The target is an HK97 gp10 family phage protein from Limosilactobacillus, or possibly one domain of it: MSKNFVKLEGITELSNGLKDRTHMSDVKAIVKQNGAELQSKAQDNMDQAYTKGYSTGATKRSTSVRIADRGLTAIVGPHTKYFSYLEYGTRFMDAKPTLGPALTYQALRFVDQLNRLFM

The starting design is a minibinder of 77 residues: DPPLVGDPEAGYNYRTPGYLGLRAYILRANVRIFRRIVKKIPKNSKRGRRARKALRKNERRARRARRAARRARRRAQ

Structure prediction before any mutation:
């Protein structure tokens, strides 16, 4: 079991309250696009942070996007068992954050795009 | 490693103040957007009643996320 994922959560109760299928399609597109961008940004960060002596290929290749909550949530993260040690470090190895910084960047874009949709 | 027992919805992070803060930020933004939408729906309609019920659910969710982020920050200090 992997607990190495982050989430971009859209407005989860929107369909229950609005039934506006046009806006729902646009929200789902924004979620899907931002999930893919977050995946790509995390992988780029891995290329830059994971240098010599690490299996950067495996963690990068394992990084996936899964869509949940009827299209309203993107879940992104790698699947290697050792990712948490890379992200947070150990007693003997400094942290090399990749996914966390990617989420920080992408969360601002995600919120901005949702705001623009409903302006 | 026991850190994997954290909040499953958080993904990699579960207990870190950084992630919980970002989640609270996203959820608070969602509530603001939802309020704008709901304001334009007639109050005395089936759609309006459903929308306001859904908004209240989102408000509670955002409040819980903010409290979780604050607790995590206190523990990190």
């Amino acid at each position: 079991m992997s607990k190495n994922f982050v989430k971009l959560e859209g407005i989860t109760e929107l369909s229950n309250g609005l039934k506006d299928r046009t806006h729902m399609s646009d929200v789902k597109a924004i979620v899907k696009q931002n999930g893919a961008e977050l995946q790509s940004k995390a992988q780029d960060n891995m290329d830059q942070a994971y240098t010599k002596g690490y299996s950067t290929g495996a963690t990068k290749r394992s990084t996936s996007v899964r869509i949940a909550d009827r299209g309203l949530t993107a879940i992104v993260g790698p699947h290697t068992k050792y990712f948490s040690y890379l992200e947070y470090g150990t007693r003997f190895m400094d942290a090399k954050p990749t996914l966390g910084p990617a989420l920080t960047y992408q969360a601002l874009r995600f919120v901005d795009q949702l705001n623009r949709l409903f302006m | 490693d026991p850190p994997l027992v954290g909040d499953p919805e958080a993904g990699y992070n579960y207990r870190t103040p950084g992630y919980l803060g970002l989640r609270a930020y996203i959820l608070r933004a969602n509530v603001r957007i939802f309020r704008r939408i709901v304001k334009k729906i007639p109050k005395n309609s089936k759609r309006g009643r459903r929308a306001r019920k859904a908004l209240r659910k989102n408000e509670r969710r955002a409040r819980r996320a903010r409290r979780a982020a604050r607790r995590a920050r206190r523990r990190a200090q």

The site combines the target's N-terminal stretch, from K3 to L14, with Y88 and a largely hydrophobic helical face running from L103 to F118. The binder lays its first helix along this face, while its N-terminal loop reaches target K3 and Y88 and its second helix meets target E9, T12 and E13. All structures and outcomes described here are model predictions, and none comes from experiment. Each mutant is compared with the reference, the best design up to that point, and mutated positions are always the binder's.

The first mutant changes R to W at position 15, and predicted binding is improved. The arginine, in the N-terminal loop, has no stable partner, whereas the tryptophan rests against target V6 and Y88. A broad aromatic ring plausibly covers these nonpolar surfaces better than a flexible, charged side chain. Elsewhere, binder N58 gains a hydrogen bond to the backbone of target T12, and binder F34 leaves target E13. This mutant becomes the reference.

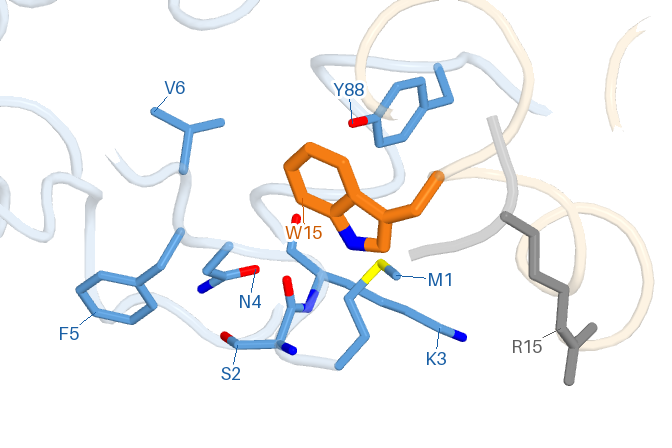
R to W at position 15 near target V6, Y88 and the N-terminal residues, with the old side chain gray, the new one orange and the target's residues blue. Only one of the repeated predictions is pictured each time, with dashes for its possible hydrogen bonds; the text goes by what most predictions agree on, which may be fewer bonds.

A to H at position 29, in the first helix, is disfavored by the calculation. Both residues touch target V111, but the pose shifts with histidine. The larger, polar ring finds no new partner and may crowd a spot where the two helices lie close. Alanine stays.

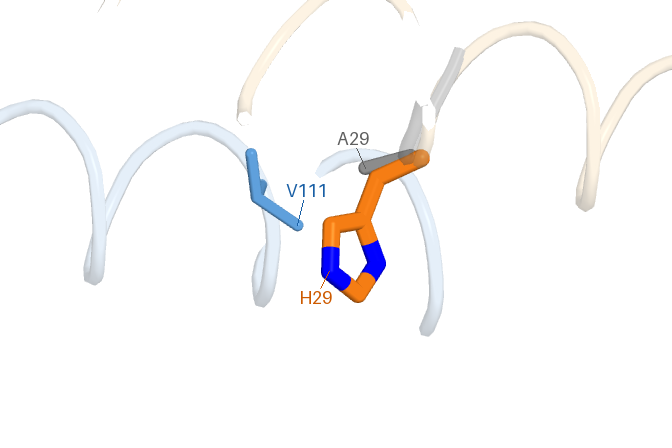
A to H at position 29, beside target V111.

Combining T to P at position 16 with N to L at position 58 gives a predicted gain. Neither residue at loop position 16 holds a steady contact in this comparison. In the second helix, N58 gives up its hydrogen bonds to target T12, and the leucine lies against target E13, presumably along its aliphatic portion. As the pose adjusts, binder F34 returns to target E13 and binder R61 replaces K57 as that glutamate's salt-bridge partner, while binder N30 loses its bond to the backbone of target G10. Neither mutation can be credited alone, and both enter the reference.

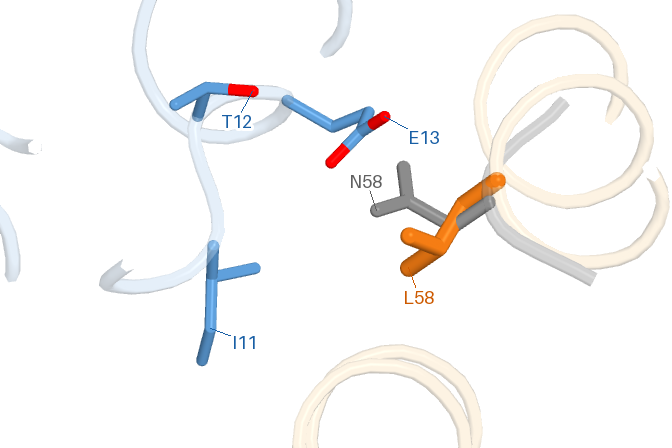
N to L at position 58, with target I11, T12 and E13.

With Y to M at position 19, predicted binding is improved. The tyrosine, in the first helix, contacts target V6 and L103. Methionine keeps L103 and exchanges V6 for E87, L99 and G100, suggesting that a slender, flexible chain fits a recess that the rigid ring cannot enter. The binder also repositions, its E9 forming a salt bridge with target R66 and its N13 and Y14 settling against target K3 and F5, respectively. The mutation is carried forward.

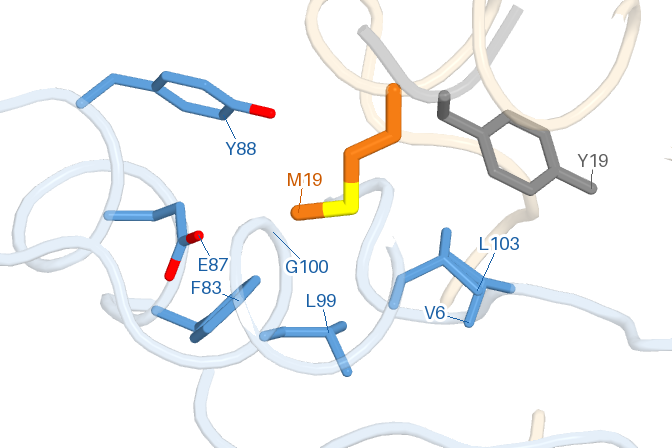
Y to M at position 19, among target V6, E87, L99, G100 and L103.

F to W at position 34 produces a large predicted loss. From the first helix, phenylalanine contacts target E13, L14 and L18, while tryptophan retains only the leucines. The binder's loop also loses contacts, including the salt bridge to target R66. The bigger ring may fit poorly enough to disturb distant parts of the interface, and F34 is retained.

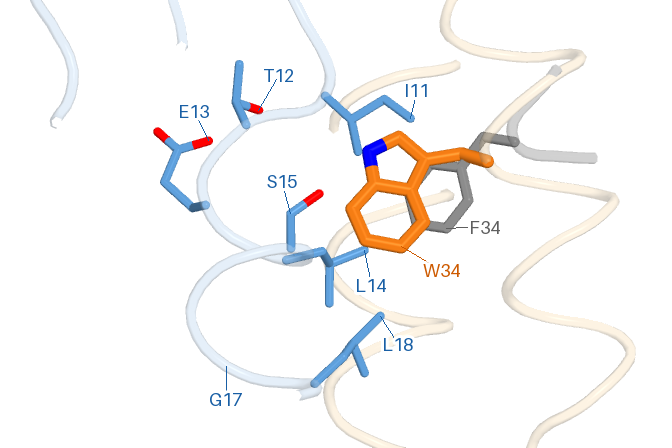
F to W at position 34, with target E13, L14 and L18 among the surrounding residues.

The calculation strongly disfavors A to L at position 29. Alanine sits against target V111, but the leucine mutant has no reliable placement from which to read contacts. Since both a polar and a hydrophobic replacement fare worse here, size is the likely constraint. The reference keeps its alanine.

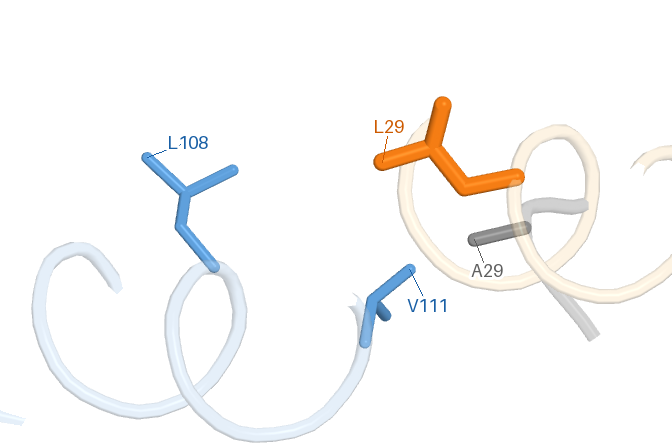
A to L at position 29, near target L108 and V111.

Y to H at position 12, together with N to D at position 13, leaves predicted binding essentially unchanged. In the reference loop, Y12 lies against target N4, F5 and H79, and N13 makes backbone hydrogen bonds with target S2, N4 and F5. The histidine has no lasting contact, and the aspartate only grazes target K3. Binder Y14, however, forms new backbone bonds with target N4 and F5, which may compensate. Neither mutation is adopted.

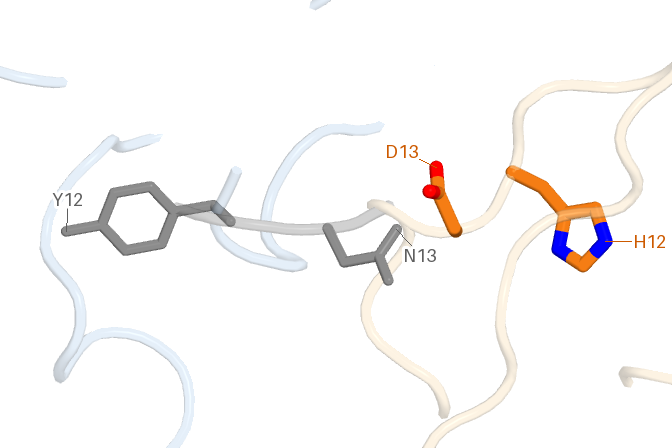
Y to H at position 12 and N to D at position 13, with the old binder laid onto the new pose and no target residue near enough to draw.

A mutant with P to Q at position 8 and I to K at position 26 shows a large predicted loss. In the reference, the loop proline touches target R66 and the helical isoleucine touches target A107. The mutant cannot be placed with confidence. Burying a lysine against a hydrophobic face would be costly, but removing the proline could also matter, so the cause remains unresolved. Both mutations are discarded.

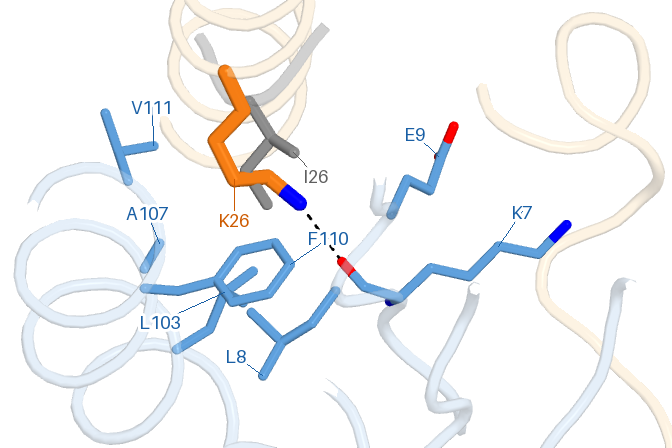
I to K at position 26, near target L103, A107, F110 and V111.

Predicted binding is sharply reduced by L to R at position 27. The leucine, in the first helix, only brushes target E9, and the arginine forms a salt bridge with it. Yet the pose moves, and the binder's loop loses contacts with target K3, F5 and R66. An exposed ion pair often contributes little, and this one may draw the binder into a poorer position. Leucine remains.

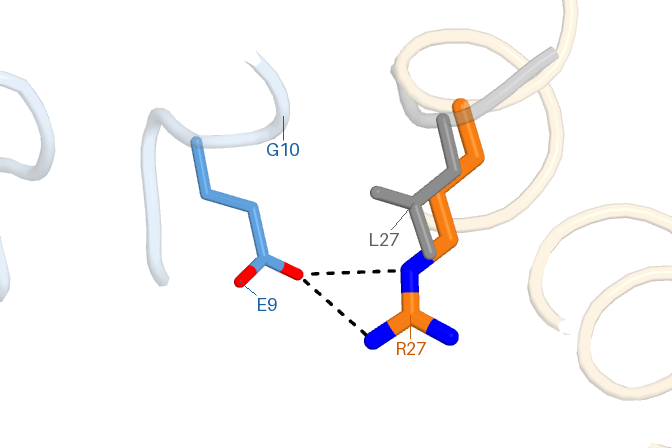
L to R at position 27, beside target E9 and G10.

R to K at position 36 brings a predicted loss. The arginine, late in the first helix, hydrogen-bonds to target N115, whereas lysine makes only a glancing contact with target F118 in a shifted pose. Because charge is conserved, the reach and bonding geometry of the guanidinium group probably make the difference. The arginine is kept.

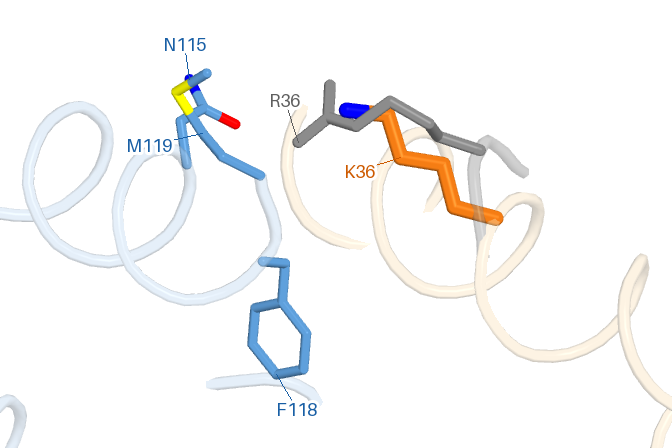
R to K at position 36, with target N115, F118 and M119.

Y to H at position 25 paired with I to A at position 37 is strongly disfavored by the calculation. Tyrosine spans target A107, L108 and V111, of which histidine reaches only L108. Further along the first helix, isoleucine meets target L18 and F118, while alanine scarcely reaches L18. Both mutations strip away hydrophobic coverage, a likely explanation, although their shares cannot be separated. The reference stands.

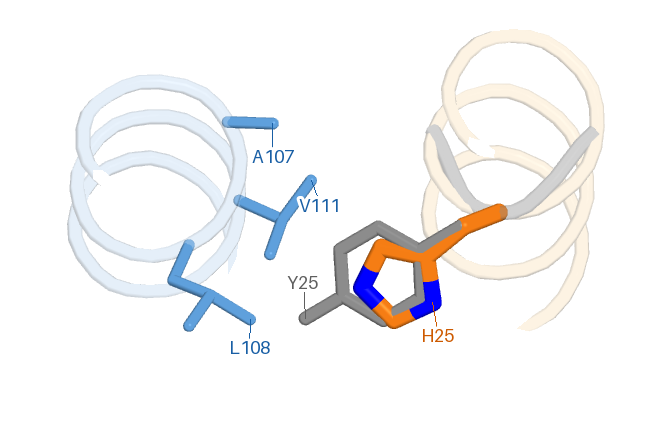
Y to H at position 25, facing target A107, L108 and V111.

After P to A at position 16, predicted binding is about the same. In the current reference the proline lies against target K3 and Y88, and alanine holds neither contact. The loop rearranges, giving up contacts with target F5 and R66 while binder P2 finds target G53 and Y54 and binder L4 finds target Y82. The loop thus seems to have alternative arrangements of similar merit, so lost loop contacts need not explain an outcome by themselves. Proline stays in the reference.

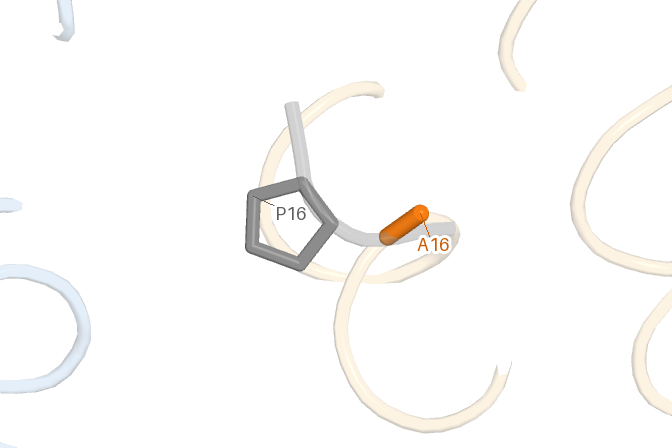
P to A at position 16, with the old binder laid onto the new pose and no target residue within drawing range.

A large predicted loss follows N to Y at position 30 combined with R to L at position 36. In the reference, N30 hydrogen-bonds to the backbone of target E9 and R36 to target N115. The mutant yields no trustworthy pose. Leucine cannot supply the arginine's bond, and tyrosine may be too bulky for the asparagine's place, but either or both could be responsible. Neither is retained.

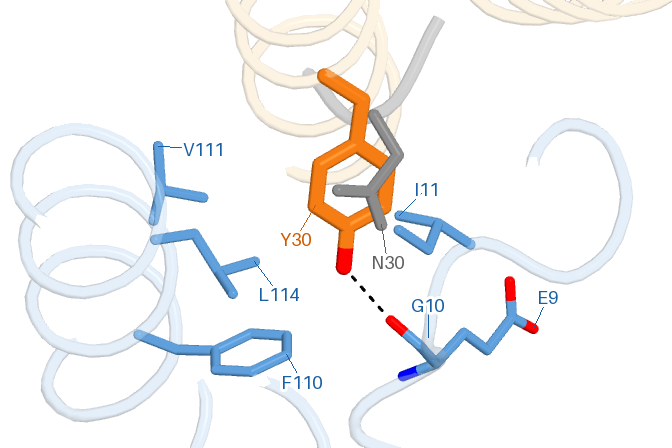
N to Y at position 30, near target E9, G10, I11 and L114.

F to H at position 34 with I to V at position 37 is disfavored by the calculation. Histidine keeps target E13 and L14, and valine keeps target F118 and gains L14, but both lose target L18 as the pose shifts. Smaller side chains, one of them polar, probably cover this hydrophobic patch less well. The pair is set aside.

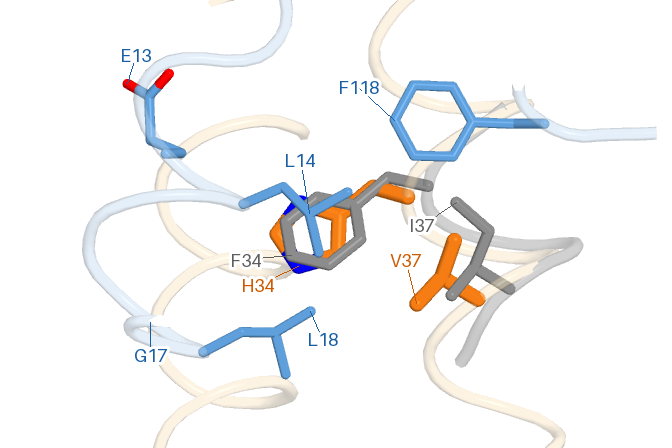
F to H at position 34 and I to V at position 37, with target E13, L14, L18 and F118.

For P to I at position 2, predicted binding is greatly reduced. Neither residue makes a persistent contact with the target, although the rest of the loop loses contacts with target K3, K7 and R66. Proline may help shape the loop, but the contacts do not account for the size of the effect. The proline is preserved.

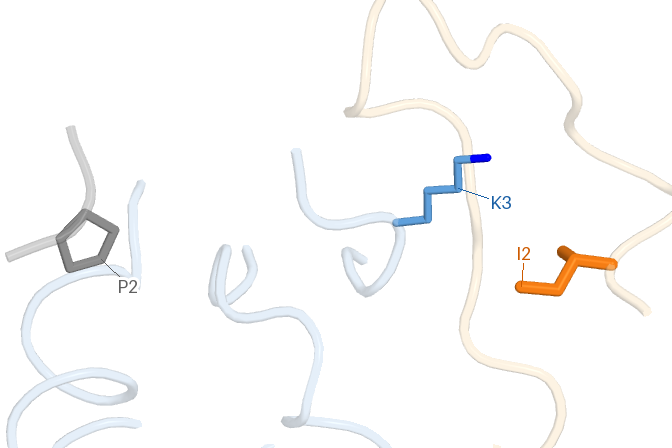
P to I at position 2 near target K3, with the old binder laid onto the new pose.

R to A at position 47 makes no appreciable difference to predicted binding. The arginine, in the second helix, skims target G17 and L18, and alanine skims only G17. The position appears peripheral, and the mutation is not taken up.

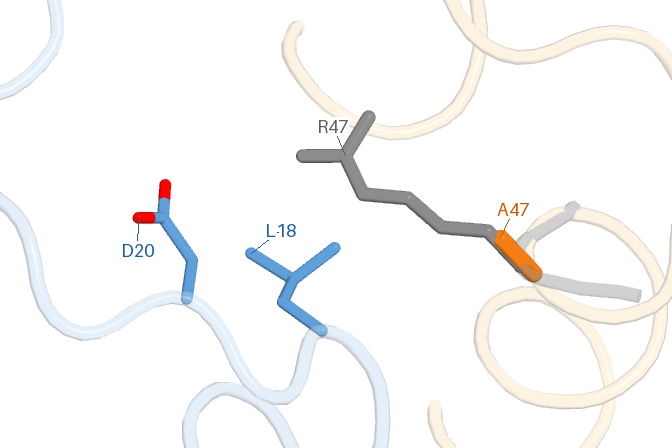
R to A at position 47, near target L18 and D20.

The best design overall carries R to W at position 15, T to P at position 16, Y to M at position 19 and N to L at position 58. Its interface is modelled with confidence, and its predicted binding is greatly improved over the start: DPPLVGDPEAGYNYWPPGMLGLRAYILRANVRIFRRIVKKIPKNSKRGRRARKALRKLERRARRARRAARRARRRAQ

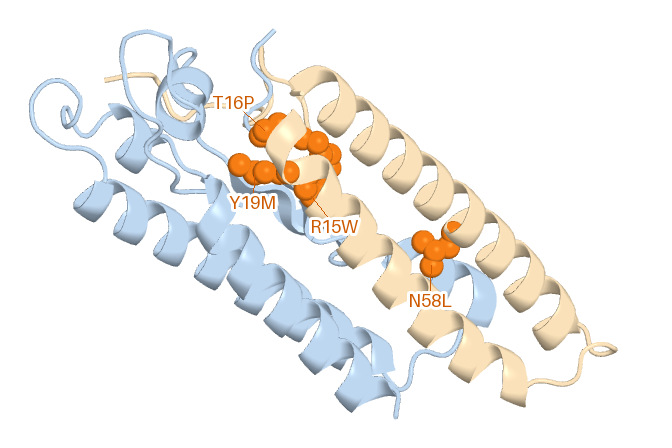
The final complex, with the target pale blue, the binder pale orange and the side chains that differ from the start shown as orange spheres.

Against this target, the predictions favor a closely fitted hydrophobic helix supported by a loop that pairs with the target's N-terminal backbone. They favor tryptophan at binder position 15, which finally lies against target V6, K7 and L103 and bonds to the backbone of F5, and a flexible methionine at position 19, reaching target L99 and L103. Binder Y25, I26, I33, F34 and I37 cover the nonpolar surface from target A107 to F118 and around L14 and L18. Position 29 appears to need a small side chain, and position 34 a nonpolar ring no larger than phenylalanine. The preferred polar contacts are arginine at position 36 for target N115 and, on less direct evidence, asparagine at position 30 for the backbone of target E9. Binder L58 and R61 meet target E13, although the leucine, like Y25, I26 and I37, is tested only in combination.

The predictions disfavor added bulk at positions 29 and 34, thinner hydrophobic coverage along the first helix, arginine at position 27 despite its salt bridge, and isoleucine in place of proline at position 2. They tolerate the substitutions tried at positions 12, 13, 16 and 47.